# Tuning a minibinder against desulfoferrodoxin

Target, bacterial desulfoferrodoxin: MCKEPKFLVCKHCGNMVSMIHESGVEMICCGDPMTVMIPNTTDAAQEKHVPVITVNGTTVTVDIGSAPHPMTPEHHIEWIFLETAEGRQRKCLAQDGKPQAVFELTAGDKVISAYEYCNLHGLWKAAL

Starting binder, an 88-residue helical protein: GMSYEELKEFQEEIEEEFGVKDERRFFVFKYLIMQGEEEEAIERVEETADKYGLEGEKRERFIEKMREFLEERRKFIEKYDEEEAEEQ

Co-folded model of the target and the binder:
């Protein structure tokens, strides 16, 4: 059974990881514990950052957000991450593309949540 | 605020003047400012100066230029926060 996604960042070098299995021991990078990234905590507009999940059969569309997020070199969504009952998928976005990712699931899989990372406003999450 | 091109030019100036070429450190500086952790961002700037062996007057100039960068970045993010609030 896959645990809830957890993202960590090193405040010294910028390494960013997601945990596959947690032992309870802190992850050390550059001599210090890595920082747990907490979604939905920066001061920014929720309607532009909270992912919007649309499920149509086995096709899942994640839009960022209900009002489309800007996609410029200065301000953009870097990636969208989908949590499902059976697994995880992450798609990197082009800086000048749509603030959107489309995922295909196997039959019987179920969407749990989606995350996005904004270069100015950090990690954001929506759950079904 | 600092456009993409201005950021690239700034990074090139830092490399040329101080020999500091560390795109990953610039990610960290930006990340910490995004999180409102200005003091920690300054600590990372000082660590970067140590890593590249900057001393004396050159070190002080590097730190001052980086403090200005961090403040410009904070203002840049605040500008976009204000624009998003007005669009609601």
């Amino acid at each position: 059974m896959c645990k809830e996604p957890k993202f960590l960042v090193c405040k010294h070098c910028g390494n960013m990881v997601s945990m596959i299995h947690e032992s309870g021991v802190e992850m050390i990078c550059c001599g210090d514990p890595m920082t747990v990234m907490i979604p939905n905590t920066t001061d920014a507009a929720q309607e532009k950052h909270v992912p919007v999940i649309t499920v149509n059969g086995t096709t899942v569309t994640v839009d960022i957000g209900s009002a489309p997020h800007p996609m410029t070199p200065e301000h953009h969504i870097e990636w969208i991450f989908l949590e499902t009952a059976e697994g995880r998928q992450r798609k990197c976005l082009a800086q000048d593309g749509k603030p959107q990712a489309v995922f295909e699931l196997t039959a019987g899989d179920k969407v749990i949540s989606a995350y996005e990372y904004c270069n100015l406003h950090g990690l954001w999450k929506a759950a079904l | 605020g600092m456009s993409y091109e201005e950021l690239k030019e700034f990074q090139e100036e830092i490399e040329e003047e101080f020999g500091v070429k560390d795109e990953r450190r610039f990610f960290v500086f930006k990340y910490l400012i995004m999180q409102g952790e200005e003091e920690e961002a300054i600590e990372r700037v000082e660590e970067t100066a140590d890593k590249y062996g900057l001393e004396g007057e050159k070190r002080e100039r590097f730190i001052e230029k980086m403090r200005e960068f961090l403040e410009e970045r904070r203002k840049f993010i605040e500008k976009y926060d204000e624009e998003e609030a007005e669009e609601q």

The target site combines strand residues such as Val9, Met16 and Tyr117, loops bearing Lys11, His12, Glu74 and Leu120, and a helical stretch around Lys48. All structures and binding effects here come from computation rather than measurement. Each trial mutates the parent sequence, the best binder so far, which is replaced only when a variant improves on it.

## Trial 1

Binder Phe27, in helix 2, rests against target Gly14. Can I order Phe27→Trp without expecting to lose binding?

Result: Yes, predicted binding improves greatly, and the mutation is kept. Tryptophan also reaches target Val9 and Met16, so its larger ring probably buries more of this hydrophobic patch.

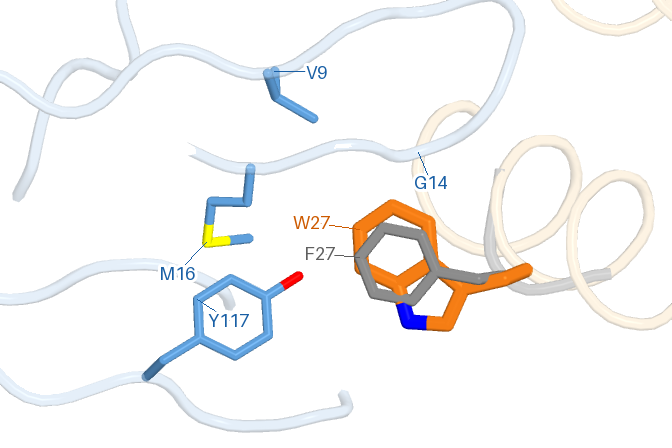
Phe27→Trp, with the old side chain gray, the new one orange, and target Val9, Gly14, Met16 and Tyr117 blue. Only one of the repeated predictions is pictured each time, with dashes for its possible hydrogen bonds; a bond that most other predictions lack is treated as absent in the text.

## Trial 2

Binder Tyr4, in helix 1, lies against target Pro73 and Glu74. Would Tyr4→Trp make the binder better?

Result: Probably not; it is predicted to be worse. Tryptophan keeps those neighbors and adds a backbone hydrogen bond to target Glu74, so the contacts do not explain the decline.

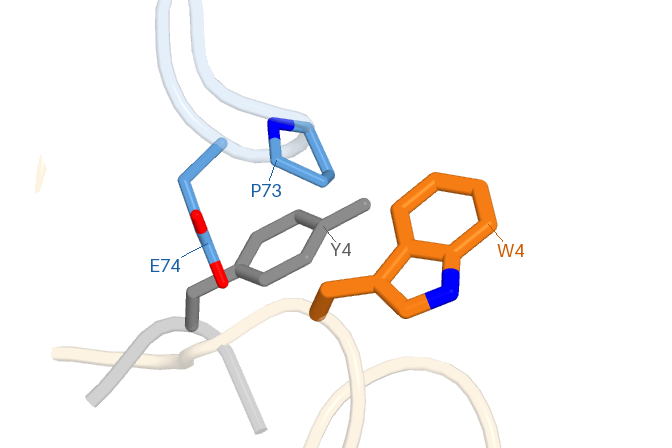
Tyr4→Trp beside target Pro73 and Glu74, with the old binder overlaid on the new pose.

## Trial 3

Binder Glu47 and Gln88 hydrogen-bond to target His12 and Glu47, respectively. Binder Arg25 grazes target His12, and binder Ile77 grazes target Leu120 and His121. Would a variant with Arg25→Asn, Glu47→Ser, Ile77→Met and Gln88→His bind better or worse?

Result: Far worse than the parent sequence, by prediction, with no reliable placement on the target. Lost hydrogen bonds may contribute, but no mutation is isolated.

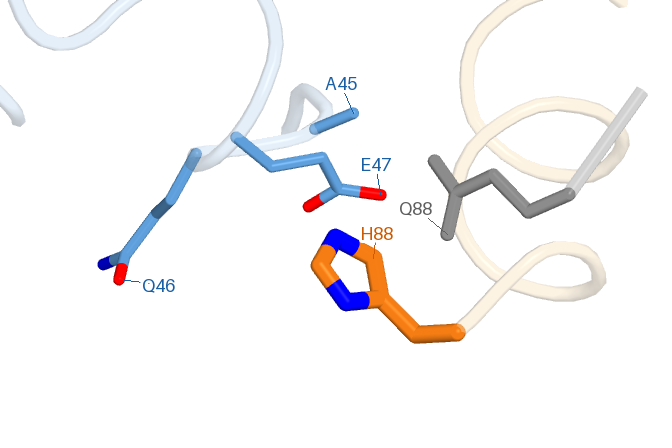
Gln88→His near target Ala45 and Glu47, overlaid on the earlier pose.

## Trial 4

Binder Glu5 (helix 1) and Glu46 (helix 3) make no lasting target contact. Can I order Glu5→Lys with Glu46→Lys without risking binding?

Result: Yes, binding is expected to hold steady, and the parent sequence stays. Neither lysine engages the target, which probably explains why the charge reversals are tolerated.

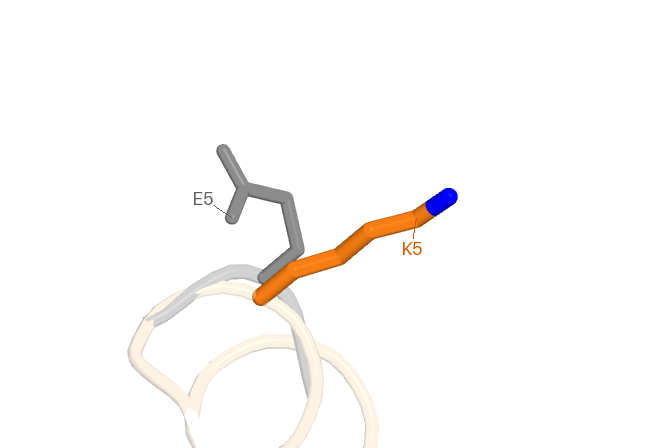
Glu5→Lys, with no target residue close enough to draw.

## Trial 5

Binder Ile77, in helix 4, only brushes target Leu120 and His121. Would Ile77→Val improve the binder?

Result: Probably not; the prediction is far worse. Valine brushes only target Leu120, while contacts appear elsewhere. These small shifts do not explain so large a drop.

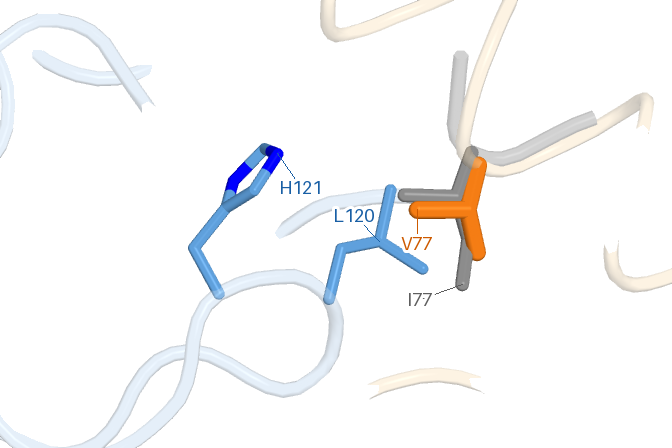
Ile77→Val beside target Leu120 and His121.

## Trial 6

Binder Tyr4 meets target Pro73 and Glu74, and binder Tyr31 covers target Val9. Binder Glu40 forms a salt bridge with target Lys11, and binder Asp81 hydrogen-bonds to target His121. Would Tyr4→Ile, Tyr31→Met, Glu40→Gln and Asp81→Lys strengthen or weaken binding?

Result: Predicted binding weakens sharply, and no dependable complex emerges. Removing aromatic rings and acidic partners together may cost both packing and polar attraction.

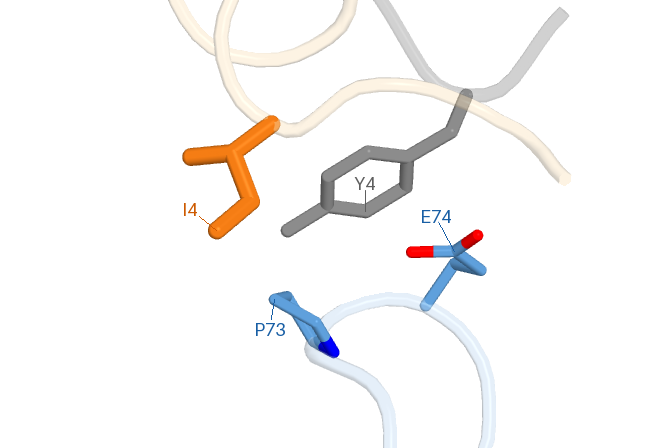
Tyr4→Ile near target Pro73 and Glu74, overlaid on the earlier pose.

## Trial 7

Binder Trp27 covers target Val9, Gly14 and Met16, while binder Arg44 leans on and hydrogen-bonds to target His12. Can I safely order Trp27→Phe with Arg44→Gln?

Result: No, predicted binding drops steeply, and the binder's position is uncertain. Undoing the gain from trial 1 probably contributes; the share of Arg44→Gln is unknown.

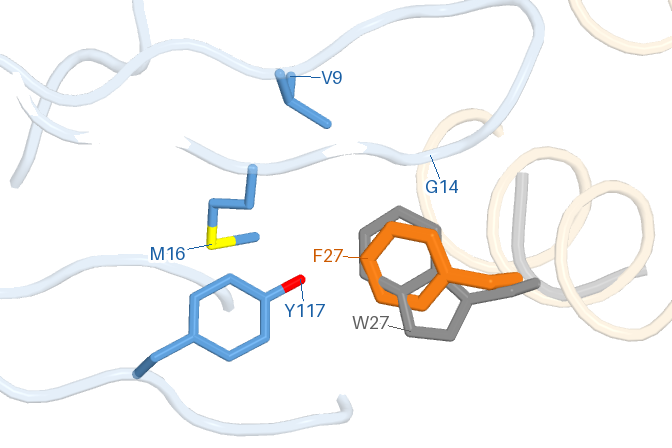
Trp27→Phe beside target Val9, Gly14, Met16 and Tyr117.

## Trial 8

Binder Arg24, in helix 2, grazes target Cys13. Would Arg24→Gly make the binder better?

Result: Probably not; it looks worse in the model. Glycine still grazes target Cys13, and contacts do not explain the loss. Its flexibility may destabilize the helix.

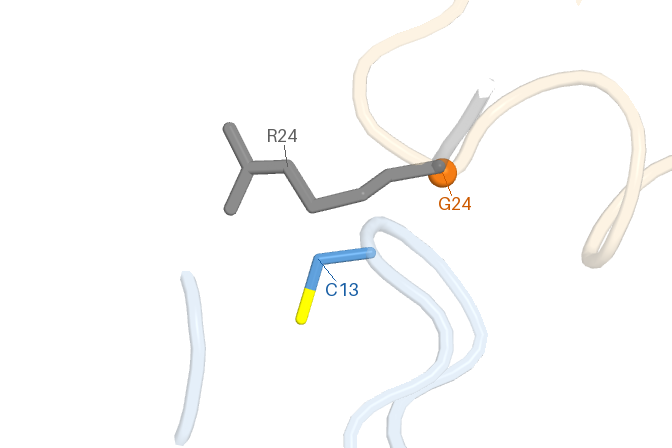
Arg24→Gly beside target Cys13.

## Trial 9

Binder Glu47 hydrogen-bonds to target His12, and binder Glu87 forms a salt bridge with target Lys48. Would the variant with Glu47→Trp and Glu87→Arg bind better or worse?

Result: Far worse, according to the prediction, with no convincing bound arrangement. Tryptophan may crowd target His12, arginine may repel target Lys48, or both.

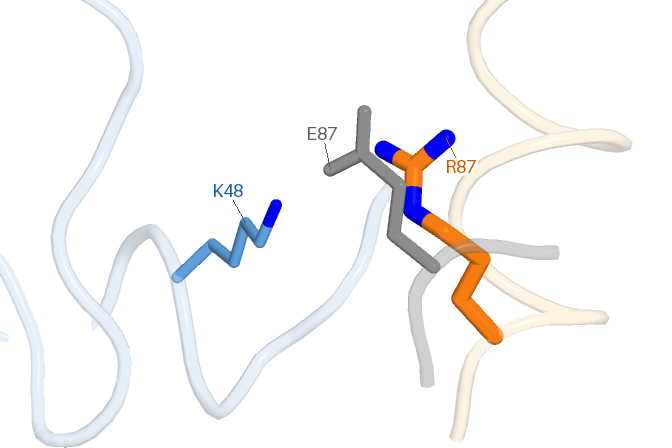
Glu87→Arg near target Lys48, overlaid on the earlier pose.

## Trial 10

Binder Met34, in helix 2, nestles against target Leu120, His121 and Gly122. The binder's terminal Gln88 hydrogen-bonds to target Glu47. Can I order Met34→Tyr with Gln88→Asp and expect to keep binding?

Result: No, predicted binding drops. Tyrosine retains only target Leu120, and aspartate makes no steady contact. A rigid ring may fit poorly, and target Glu47 may repel the new acid.

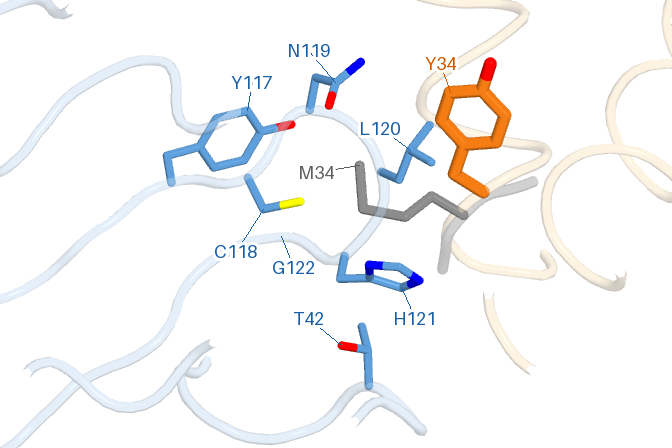
Met34→Tyr near target Leu120, His121 and Gly122.

## Trial 11

Binder Tyr4 touches target Pro73 and Glu74. In binder helix 4, Tyr80 meets target Glu74, His75 and Leu120, while binder Ile63 and Glu68 lack steady contacts. Would Tyr4→Trp, Ile63→Val, Glu68→Arg and Tyr80→Ile improve the binder?

Result: Probably, yes; the prediction improves, and all four carry forward. Binder Trp4 and Phe76 meet target Glu74, binder Ile80 meets target His75, and binder Ile77 replaces Phe76 against target Leu120. Helix 4 may repack favorably. Since Tyr4→Trp alone is worse, the gain seems to need at least one of its companions.

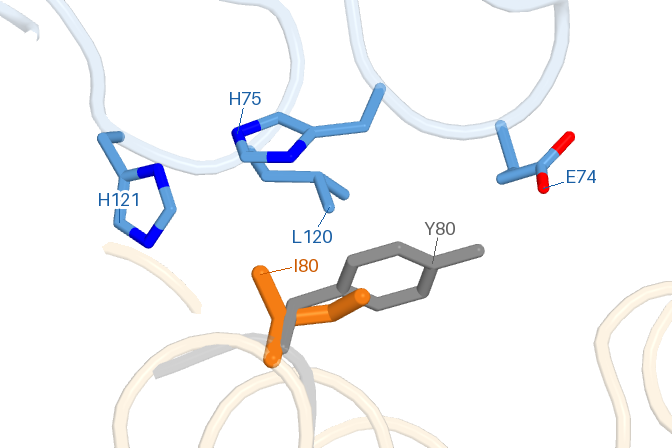
Tyr80→Ile near target Glu74, His75, Leu120 and His121.

## Trial 12

Binder Trp4, Met34 and Ile80 touch target Glu74, Leu120–Gly122 and His75, respectively; binder Arg68 has no steady partner there. Would the variant with Trp4→Tyr, Met34→Pro, Arg68→Glu and Ile80→Lys bind the target better or worse than the parent sequence?

Result: Predicted binding is far worse, and the binder's placement is unreliable. Proline may distort helix 2, and lysine may bury a charge, but their effects cannot be separated from the reversions.

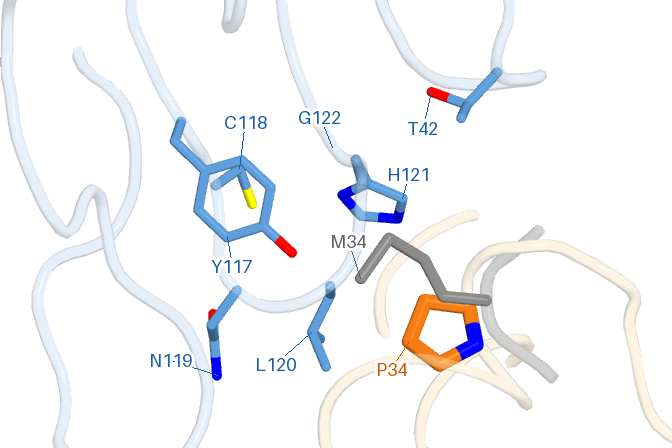
Met34→Pro near target Leu120, His121 and Gly122.

## Trial 13

Binder Val28, in helix 2, sits against target Lys11, His12 and Cys13. Can I order Val28→Lys without worrying about binding?

Result: No, predicted binding falls sharply. Lysine retains only target His12, binder Leu32 and Glu37 lose target Lys11, and binder Trp27 shifts off target Met16. A long, positive side chain probably repels target Lys11 and unsettles the surrounding fit.

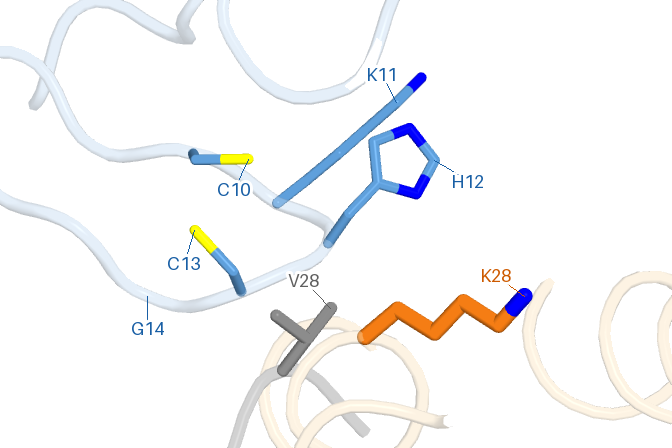
Val28→Lys beside target Lys11, His12 and Cys13.

## Trial 14

Binder Tyr31, Glu40, Glu47 and Glu84 contact target Val9, Lys11, His12 and Lys48, respectively. Would Tyr31→Gln, Glu40→Met, Glu47→Arg and Glu84→Asp make the binder better?

Result: Probably not; it is predicted to be much worse, with no trustworthy pose. Losing acidic partners for target Lys11 and His12 is one plausible cause among several.

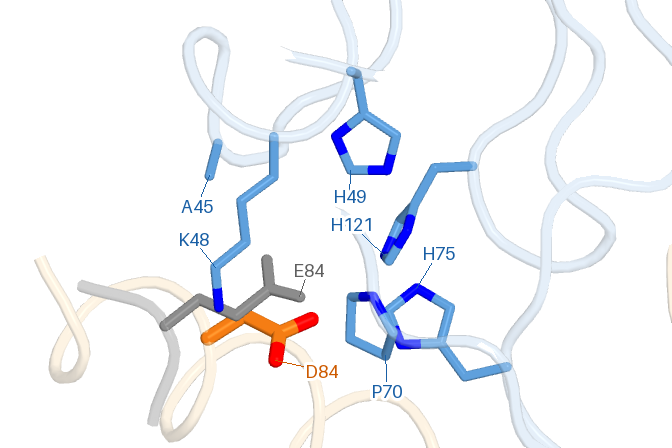
Glu84→Asp near target Ala45, Lys48 and His49.

## Trial 15

Binder Leu32, Phe76, Ile80 and Glu84 rest against target Lys11, Glu74, His75 and Lys48, respectively. Would a variant with Leu32→Glu, Phe76→His, Ile80→Leu and Glu84→Ser bind better or worse?

Result: Far worse in the model, which cannot place it reliably. Packing may suffer along binder helices 2 and 4 at once.

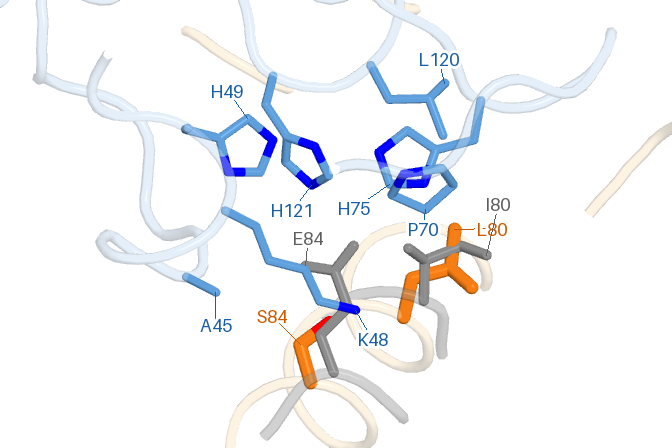
Glu84→Ser and Ile80→Leu near target Lys48, His75 and Leu120, overlaid on the earlier pose.

## Trial 16

Binder Arg24 and Arg25 graze target Cys13 and His12, respectively. Binder Met34 covers target Leu120–Gly122, and binder Gln88 hydrogen-bonds to target Glu47. Can I safely order Arg24→Lys, Arg25→Leu, Met34→Gly and Gln88→Arg?

Result: No, binding is expected to drop. Lysine meets target Cys13 and arginine forms a salt bridge with target Glu47, but leucine disengages and glycine only skims target Thr42 and Leu120. Binder Glu5 also nears the like-charged target Glu74. Lost packing and repulsion may outweigh the gains.

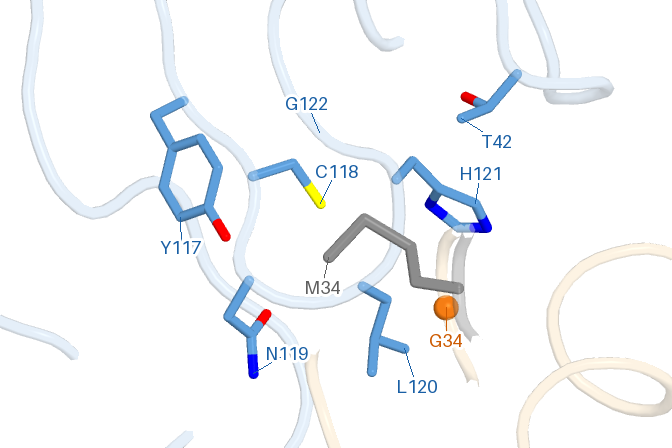
Met34→Gly near target Thr42, Leu120 and His121.

## Trial 17

Binder Met34 spans target Leu120, His121 and Gly122. Would Met34→Val alone improve the binder?

Result: Probably not; the prediction is far worse. Valine keeps target Leu120 and His121 but misses Gly122, suggesting that this spot favors methionine's reach and flexibility.

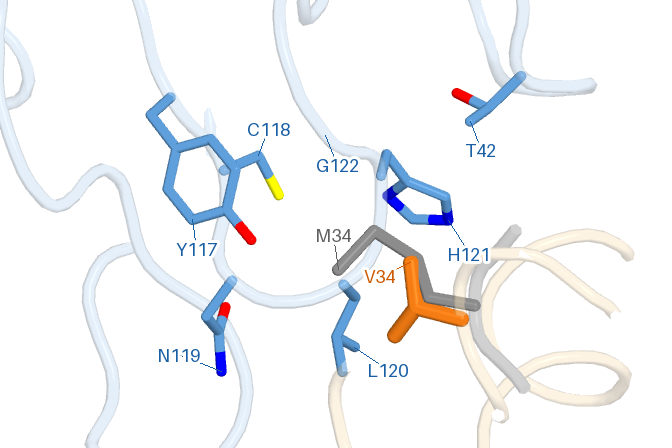
Met34→Val near target Leu120, His121 and Gly122.

## Trial 18

Binder Arg24 grazes target Cys13, and binder Arg73, in helix 4, brushes target Asn119 and Leu120. Would the variant with Arg24→Gly and Arg73→Tyr bind better or worse?

Result: Better than the parent sequence, by prediction, and both mutations are kept. Tyrosine takes over from binder Ile77 against target Leu120, glycine still grazes target Cys13, and binder Trp27 gains target Tyr117. Since Arg24→Gly alone hurts an earlier parent sequence, the ring's hydrophobic packing is the likelier benefit, though Arg73→Tyr is untested alone.

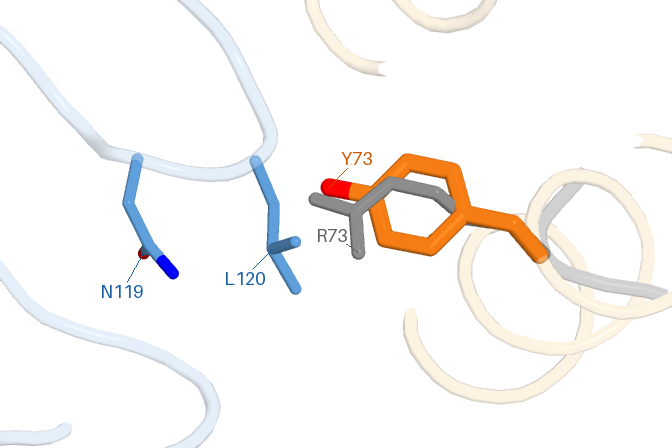
Arg73→Tyr beside target Asn119 and Leu120.

## What does this target want from a binder?

The best design comes from trial 18 and is predicted to bind far better than the start. It carries Tyr4→Trp, Arg24→Gly, Phe27→Trp, Ile63→Val, Glu68→Arg, Arg73→Tyr and Tyr80→Ile.

Final sequence: GMSWEELKEFQEEIEEEFGVKDEGRFWVFKYLIMQGEEEEAIERVEETADKYGLEGEKRERFVEKMRRFLEEYRKFIEKIDEEEAEEQ

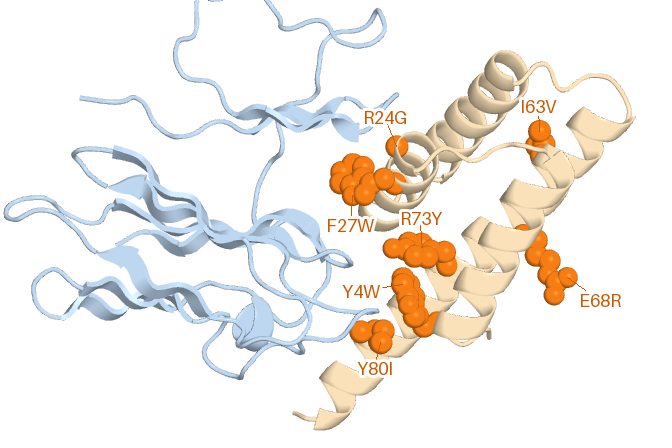
The final complex, with the target pale blue, the binder pale orange and changed side chains as orange spheres.

The predictions most clearly favor a hydrophobic face on binder helix 2: a large aromatic at 27 over target Val9 and Met16, compact valine at 28 beside target Lys11, and flexible methionine at 34 reaching target Gly122. On binder helix 4, they favor Ile77 over valine and, from combined mutations only, Tyr73 and Ile80 around target Leu120 and His75.

With less certainty, they favor keeping the binder's polar partners: Glu37 and Glu40 for target Lys11, binder Arg44 and Glu47 for target His12, binder Asp81 for target His121, and binder Glu84 and Glu87 for target Lys48. They disfavor positive charges facing the target's lysines, short or rigid residues at binder position 34, and removing several polar contacts at once.